# Fitting an antibody to a charged helix and its neighboring loops

This site mixes charge with grease: a helix carries acidic residues and a lysine among nonpolar side chains, while nearby loops expose threonines and backbone groups. A binder has to cover nonpolar surface without leaving buried polar groups unpaired. The target is a dinitrogenase iron-molybdenum cofactor biosynthesis domain-containing protein from Clostridia.

Target sequence: MKIAVATDGKTLTSRVAGEFTQCTHLLIVDMETMAFEAFEHDRVRDEEGLALAQLVVRHDCEALITGRIEGEPFELLAAEQITRYYGAGYTAAEALDLMEKLQLEIICDYEGSPDHLHGLSCEGACEGVEH

Starting antibody Fv: VH: QVQLVQSGAEVKKPGSSVKVSCKASGYTSRGSLLHWVRQAPGQGLEWIGYILPLNGETEYNQKFKDKATITADESTNTAYMELSSLRSEDTAVYYCARGTGPLEYWGQGTLVTVSS VL: DIQMTQSPSTLSASVGDRVTITCSASSSINLLHWYQQKPGKAPKLLIYTVSNLASGVPARFSGSGSGTEFTLTISSLQPDDFATYYCHQSFSYPQTFGQGTKVEVK

A model of the two together, with the target as the first chain:
């Protein structure tokens, strides 16, 4: 099972990014081993975070831990049934632990979202994690 | 069901160092951080820093960066904090605490007294 | 650094009183916790993440607030509740505590 974490650095003690588009790295963590890969985020070329969200999809991640996420990245991940967890204020290691304990809040919507996304934004969270 | 047991009280002279231990027993998650917090006599709580026992990574309050060194030995489930160049104002109870966000589990505290 | 300021510093109360302690942060936070400490003992977690009761904590304790203003409430003070209370933020580094509120017998 792979989990993505948007972070302000390349290690498990890096802080979860407060805003998805402003993260400096994406960690892709294998939850069985805690091995991970860190990918640099080119914030200048990927201002809206869509390339980063596509990276999450391409790695078959079941969830993303991040701070605030909006717009196309949110919509892509919701449509792909990749659960978004709010982890701002924690290190990546702490947030992964809380996610496993079902103690992170799920990002079900964002301010200004189209009405047609409300049901999709909670996909997987209300039904549990699909394998 | 985590228990944290700290080493015993220490009396030290100014200029010396002390190493306080904190042994964990019971289940802890791999993402849980081990923190050190101090309390000077009659005073409030101050956060010193933490270690992630999984990989040894640390974070420090800048106030204590040159005073405290936090380490861990995963094989014995024991964390350590060394205080260097001790001064009388370093006299305090030092707690280890463990949690993910909130500090859910606390050691009993270790009194370090620095006197000439 | 985020400064945490508690009010009052000391509070005299009787068994059965409703007790309210406030904690103000110098900037907006969302990871605020409350601890109880008795003399000679380690702090004990009461409330985590603003309003969640920790395991084994009596229902007379509650927490509320958002942004920069947070409140710990004891609905009906019991003899066991005379202690010092601390707020704590884990949102920003360095992590910081309020200066404490001592609740003592009137």
């Amino acid at each position: 099972m792979k989990i993505a974490v948007a972070t302000d650095g390349k290690t498990l003690t890096s802080r979860v990014a407060g805003e998805f588009t402003q993260c400096t790295h994406l960690l892709i963590v294998d939850m069985e081993t805690m091995a991970f890969e860190a990918f640099e985020h080119d914030r200048v070329r990927d201002e809206e975070g869509l390339a980063l969200a596509q990276l999450v999809v391409r790695h078959d991640c079941e969830a993303l831990i991040t701070g605030r996420i909006e717009g196309e990245p949110f919509e892509l991940l919701a449509a792909e049934q990749i659960t978004r967890y709010y982890g701002a204020g924690y290190t990546a290691a702490e947030a992964l632990d809380l996610m496993e304990k079902l103690q992170l809040e799920i990002i079900c919507d964002y301010e200004g979202s189209p009405d047609h996304l409300h049901g999709l934004s909670c996909e997987g969270a209300c039904e549990g994690v699909e394998h | 069901q985590v228990q944290l047991v700290q080493s015993g009280a220490e009396v030290k002279k100014p200029g010396s160092s002390v190493k306080v231990s904190c042994k964990a027993s019971g289940y802890t998650s791999r993402g849980s951080l081990l923190h050190w917090v101090r309390q000077a006599p009659g005073q409030g709580l101050e956060w010193i820093g933490y270690i992630l026992p999984l990989n040894g990574e640390t974070e420090y309050n800048q106030k204590f960066k040159d005073k405290a060194t936090i380490t861990a030995d995963e094989s014995t489930n024991t964390a350590y904090m060394e205080l260097s160049s001790l001064r009388s104002e370093d006299t305090a109870v030092y707690y280890c605490a463990r949690g993910t966000g909130p500090l859910e589990y606390w050691g009993q505290g270790t009194l370090v007294t620095v006197s000439s | 650094d985020i400064q945490m300021t508690q009010s009052p510093s000391t509070l005299s109360a009787s068994v059965g009183d409703r007790v309210t302690i406030t904690c103000s942060a110098s900037s907006s936070i969302n990871l605020l916790h409350w601890y109880q400490q008795k003399p000679g003992k380690a702090p004990k977690l009461l409330i985590y993440t603003v309003s969640n009761l920790a395991s084994g904590v009596p229902a007379r304790f509650s927490g509320s607030g958002s942004g920069t203003e947070f409140t710990l409430t004891i609905s009906s003070l019991q003899p066991d509740d005379f202690a010092t209370y601390y707020c704590h933020q884990s949102f920003s580094y360095p992590q910081t505590f309020g200066q404490g509120t001592k609740v003592e017998v009137k």

Every structure and outcome here is computed, and none has been checked by experiment. HC and LC mark the binder's heavy and light chains, each numbered sequentially, and residues without either label belong to the target. The starting Fv is the first lead.

## Trial 1: HC G101P

HC G101P, in CDR-H3, is favored by the calculation. The glycine grazes target Y90 and E94, whereas the proline lies lightly against L98, K101 and Q103. Target K101 gains a hydrogen bond with the HC T100 backbone and a salt bridge with HC E104, and LC T49 now hydrogen-bonds to Y90. Proline restricts the backbone, so it may help by positioning its neighbors. This variant becomes the current lead.

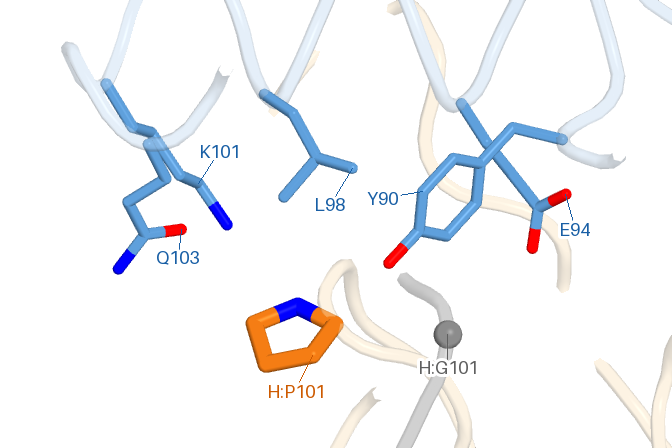
HC G101P, with the old side chain gray, the new one orange, and target Y90, E94, L98, K101 and Q103 blue. Each close-up shows one of several predicted models, with close polar atoms joined by dashes; a bond that most other predictions lack is treated as absent in the text.

## Trial 2: HC G31N

The calculation is essentially indifferent to HC G31N in CDR-H1. Glycine only skims target A93, E94 and D97, while asparagine rests against A93 and D97. HC R30 loses a hydrogen bond to the E32 backbone. The cost of burying a polar amide may cancel the closer fit, and the current lead stays.

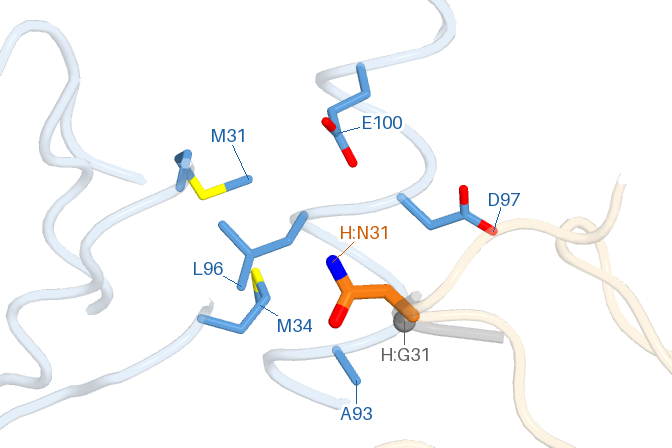
HC G31N beside target M34, A93, L96 and D97.

## Trial 3: HC L33G

HC L33G, in CDR-H1, is strongly disfavored. Leucine lies against target E94, and with glycine there is no reliable predicted complex. Removing the side chain probably leaves a gap and may loosen the loop, so leucine is kept.

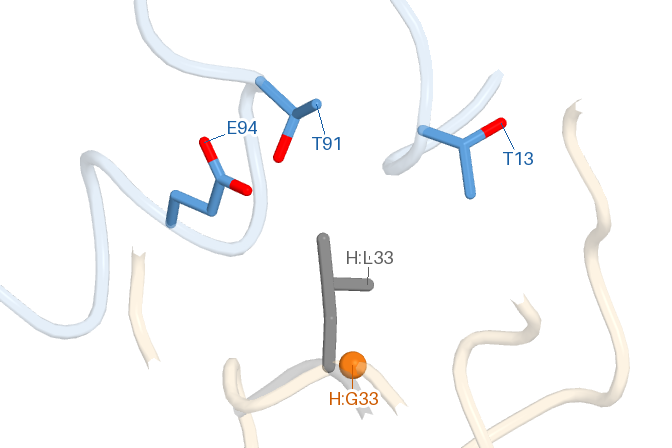
HC L33G with target T13, T91 and E94.

## Trial 4: HC Y50F, HC T100E, LC Y48W, LC Y93W

Together, HC Y50F, HC T100E, LC Y48W and LC Y93W are heavily disfavored. The variant cannot be placed with confidence. In the current lead, the three tyrosines (in CDR-H2, the LC framework and CDR-L3) make only glancing contacts, but HC T100 sits against target E94, D97 and L98 and hydrogen-bonds to D97. A glutamate there could be repelled by the two acids, although its effect is not isolated.

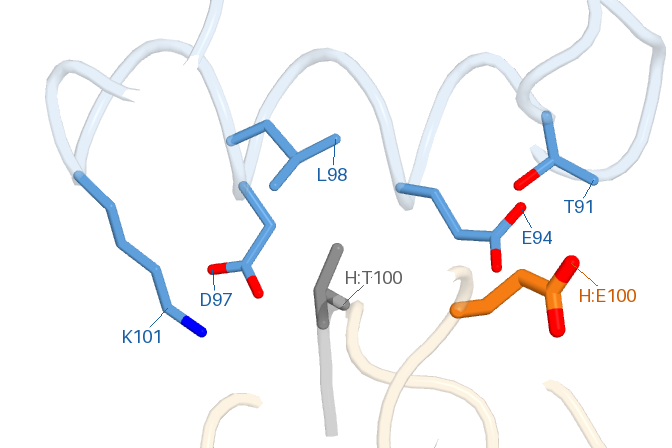
HC T100E laid onto the earlier pose, near target E94, D97, L98 and K101.

## Trial 5: HC S32Y

The calculation strongly disfavors HC S32Y in CDR-H1. Serine just brushes target D97, and the tyrosine variant has no dependable pose. So faint a contact does not explain the result; perhaps the loop has no room for a ring.

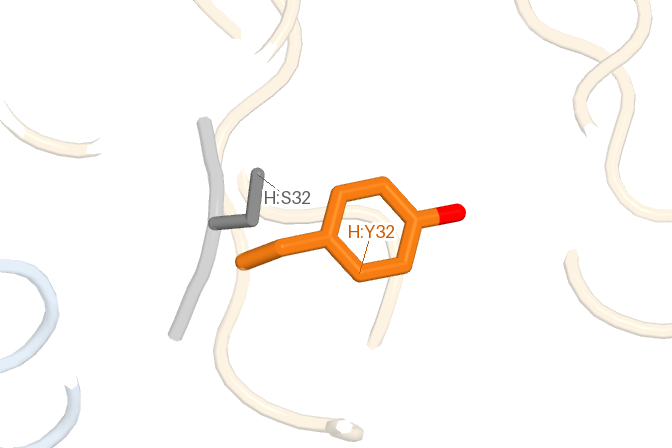
HC S32Y, with no target residue close enough to draw.

## Trial 6: HC R30N, HC G31R, HC L54F, HC T100W

Combining HC R30N, HC G31R, HC L54F and HC T100W across the three HC loops is sharply disfavored. No trustworthy complex emerges. In the current lead, HC R30 forms a salt bridge with target E100, hydrogen-bonds to the M31 and E32 backbone, and joins HC L54 in covering M34. Asparagine lacks arginine's reach and charge, and the three larger replacements may crowd the interface, but their effects cannot be separated.

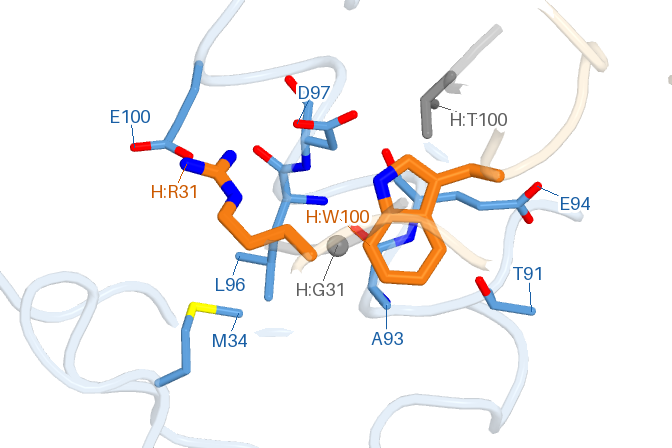
HC T100W and HC G31R laid onto the earlier pose, with target M34, A93, E94 and D97.

## Trial 7: HC N55L, HC P101L, LC Y48H, LC S92N

The set HC N55L, HC P101L, LC Y48H and LC S92N is disfavored by a wide margin. Its placement is too uncertain to interpret. All four original residues touch the target lightly: HC N55 at L12, HC P101 around K101, LC Y48 at Y90 and Q103, and LC S92 at R15. Losing the proline's constraint on CDR-H3 is one plausible cause, though any of the four could contribute.

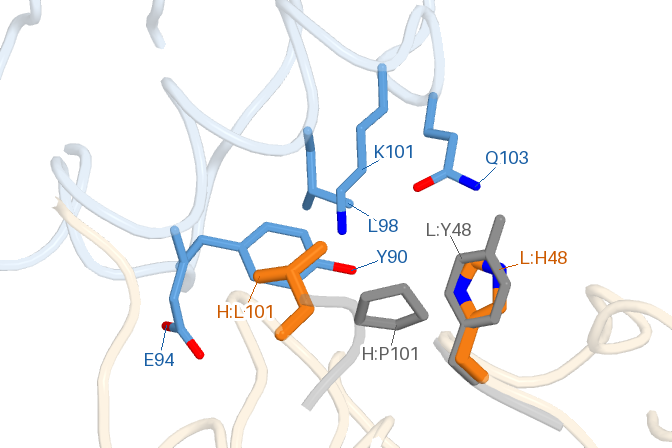
HC P101L and LC Y48H laid onto the earlier pose, near target Y90, L98, K101 and Q103.

## Trial 8: HC G31L

The calculation favors HC G31L in CDR-H1. Where glycine hardly reaches the helix, leucine nestles among target M34, A93, L96 and D97. HC E57 also settles against L12, while the HC R30 bond to the E32 backbone and the HC E104 salt bridge to K101 disappear. Since the similarly sized asparagine brings no gain, this patch seems to prefer a nonpolar side chain. The current lead now carries HC G31L and HC G101P.

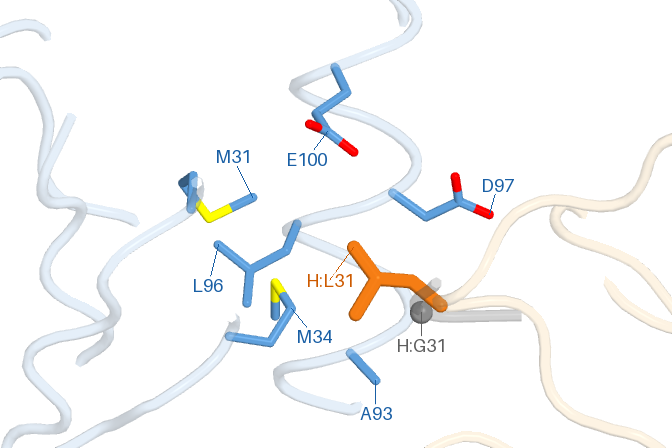
HC G31L among target M34, A93, L96 and D97.

## Trial 9: HC L31I

HC L31I, a swap between isomers, is disfavored. Isoleucine meets the same target residues as leucine. The HC E104 salt bridge returns, but HC R30 loses its salt bridge to E100, and HC E57 loses both its close fit against L12 and its bond to that residue's backbone. Branching nearer the main chain may nudge the surrounding loops out of position. Leucine stays.

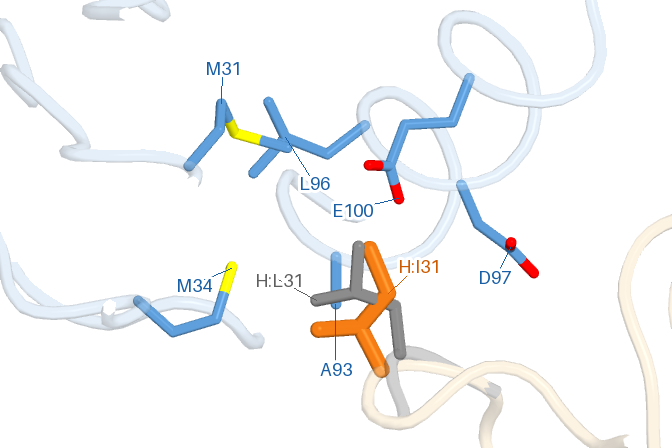
HC L31I with target M34, A93, L96, D97 and E100.

## Trial 10: HC R30Y, LC L31Y, LC S90R, LC S92N

The calculation disfavors the combination of HC R30Y, LC L31Y, LC S90R and LC S92N. In CDR-L3, LC R90 gains a salt bridge to target E94 and a hydrogen bond to the G89 backbone. In CDR-L1, LC Y31 covers A88 and G89 instead of G89 and Y90. Neither HC Y30 nor LC N92 holds a steady contact, and the binder shifts, parting HC L33 from E94 and HC L52 from L12. The new interactions apparently fail to repay these losses and those of HC R30.

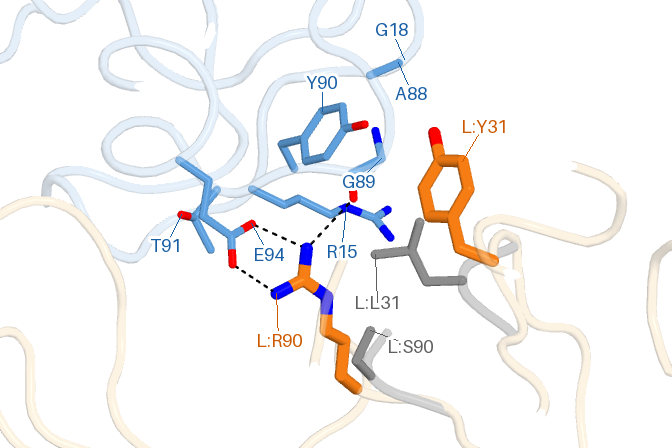
LC L31Y and LC S90R near target A88, G89, Y90 and E94, with the old binder laid onto the new pose.

## Trial 11: HC R30Q, HC L52M, HC N55W, LC N30H

With HC R30Q, HC L52M, HC N55W and LC N30H, the design is strongly disfavored. The prediction finds no convincing arrangement. Glutamine cannot reproduce the HC R30 salt bridge, and the two CDR-H2 substitutions may disturb the fit around target L12, where HC L52 rests. LC N30 has only faint contacts near Y86 to lose. No single cause can be assigned.

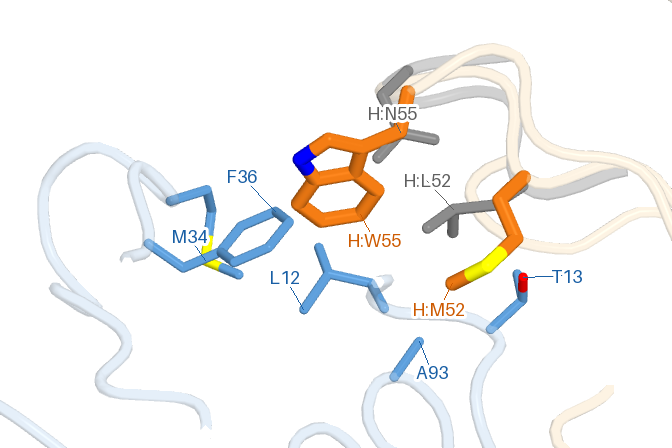
HC L52M and HC N55W laid onto the earlier pose, with target L12, T13, M34, F36 and A93.

## Trial 12: HC Y50F, HC L52M, HC L54V, LC N30Q

HC Y50F, HC L52M and HC L54V in CDR-H2, joined by LC N30Q in CDR-L1, are disfavored. HC F50 keeps target T13 and adds T91, HC M52 retains the leucine's partners, and LC Q30 gains a hydrogen bond to Y86. However, the shorter HC V54 lets go of M34, HC R30 loses its salt bridge, and HC E57 eases off L12. These losses may outweigh the gains, and the current lead stands.

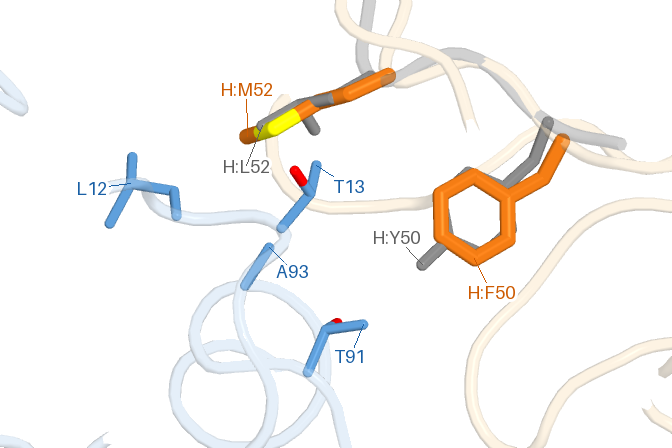
HC L52M and HC Y50F beside target L12, T13, T91 and A93.

## Trial 13: LC V50A

LC V50A, in CDR-L2, is neither favored nor disfavored to any clear degree. Neither side chain engages the target consistently, which probably explains the indifference. Valine is retained.

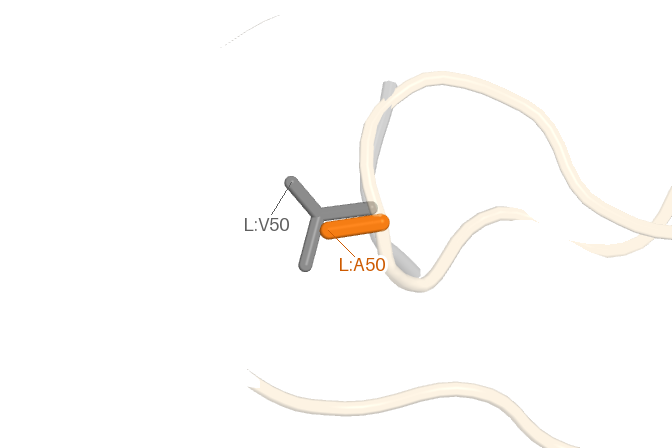
LC V50A, with no target residue near enough to show.

## Trial 14: HC Y50I, LC N30Y, LC F91Y, LC P94E

As a group, HC Y50I, LC N30Y, LC F91Y and LC P94E are favored by the calculation. LC Y30 turns faint contacts into a close fit against target Y86 and a hydrogen bond to the A88 backbone. HC I50 still meets T13, while in CDR-L3, LC Y91 still covers G89 and LC E94, like the proline, has no lasting partner. HC E59 takes over a hydrogen bond to T13 from HC E57, HC L33 reaches T91, and HC T100 loses its bond to K101. LC N30Y shows the clearest local gain, but the credit belongs to the set, and all four are carried forward.

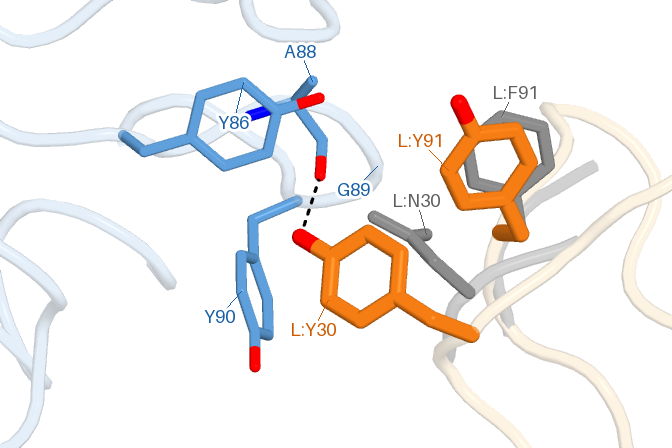
LC N30Y and LC F91Y with target Y86, A88, G89 and Y90.

## The final design

The trial 14 variant is the overall best, strongly favored over the start and with a confidently predicted interface. It carries HC G31L, HC Y50I, HC G101P, LC N30Y, LC F91Y and LC P94E.

Final sequence: VH: QVQLVQSGAEVKKPGSSVKVSCKASGYTSRLSLLHWVRQAPGQGLEWIGIILPLNGETEYNQKFKDKATITADESTNTAYMELSSLRSEDTAVYYCARGTPPLEYWGQGTLVTVSS VL: DIQMTQSPSTLSASVGDRVTITCSASSSIYLLHWYQQKPGKAPKLLIYTVSNLASGVPARFSGSGSGTEFTLTISSLQPDDFATYYCHQSYSYEQTFGQGTKVEVK

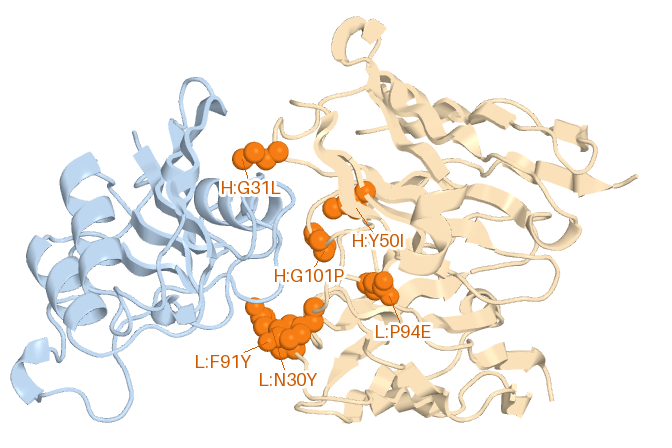
The final complex, with the target pale blue, the binder pale orange, and side chains that differ from the start as orange spheres.

## What this target wants

Along the helix, the predictions favor nonpolar cover bordered by polar partners. Leucine suits HC 31, against target M34, A93 and L96, better than glycine, asparagine or isoleucine. HC L33 covers T91 and E94, and proline is preferred to glycine at HC 101. HC S29 and HC T100 hydrogen-bond to D97, and the long, positive HC R30 pairs with E100.

Beside the helix, the favored design puts aliphatic side chains at HC 50, HC 52 and HC 54 against T13, L12 and M34, with HC E57 and HC E59 hydrogen-bonding to the T13 loop. LC Y30, LC L31 and LC Y91 cover Y86, G89 and Y90, while CDR-L3 hydrogen-bonds with R15.

The predictions argue against glycine at HC 33 and tyrosine at HC 32. Replacing HC R30, shortening HC L54, or putting an acid or a large ring at HC 100 also looks risky, though that evidence comes only from combined substitutions.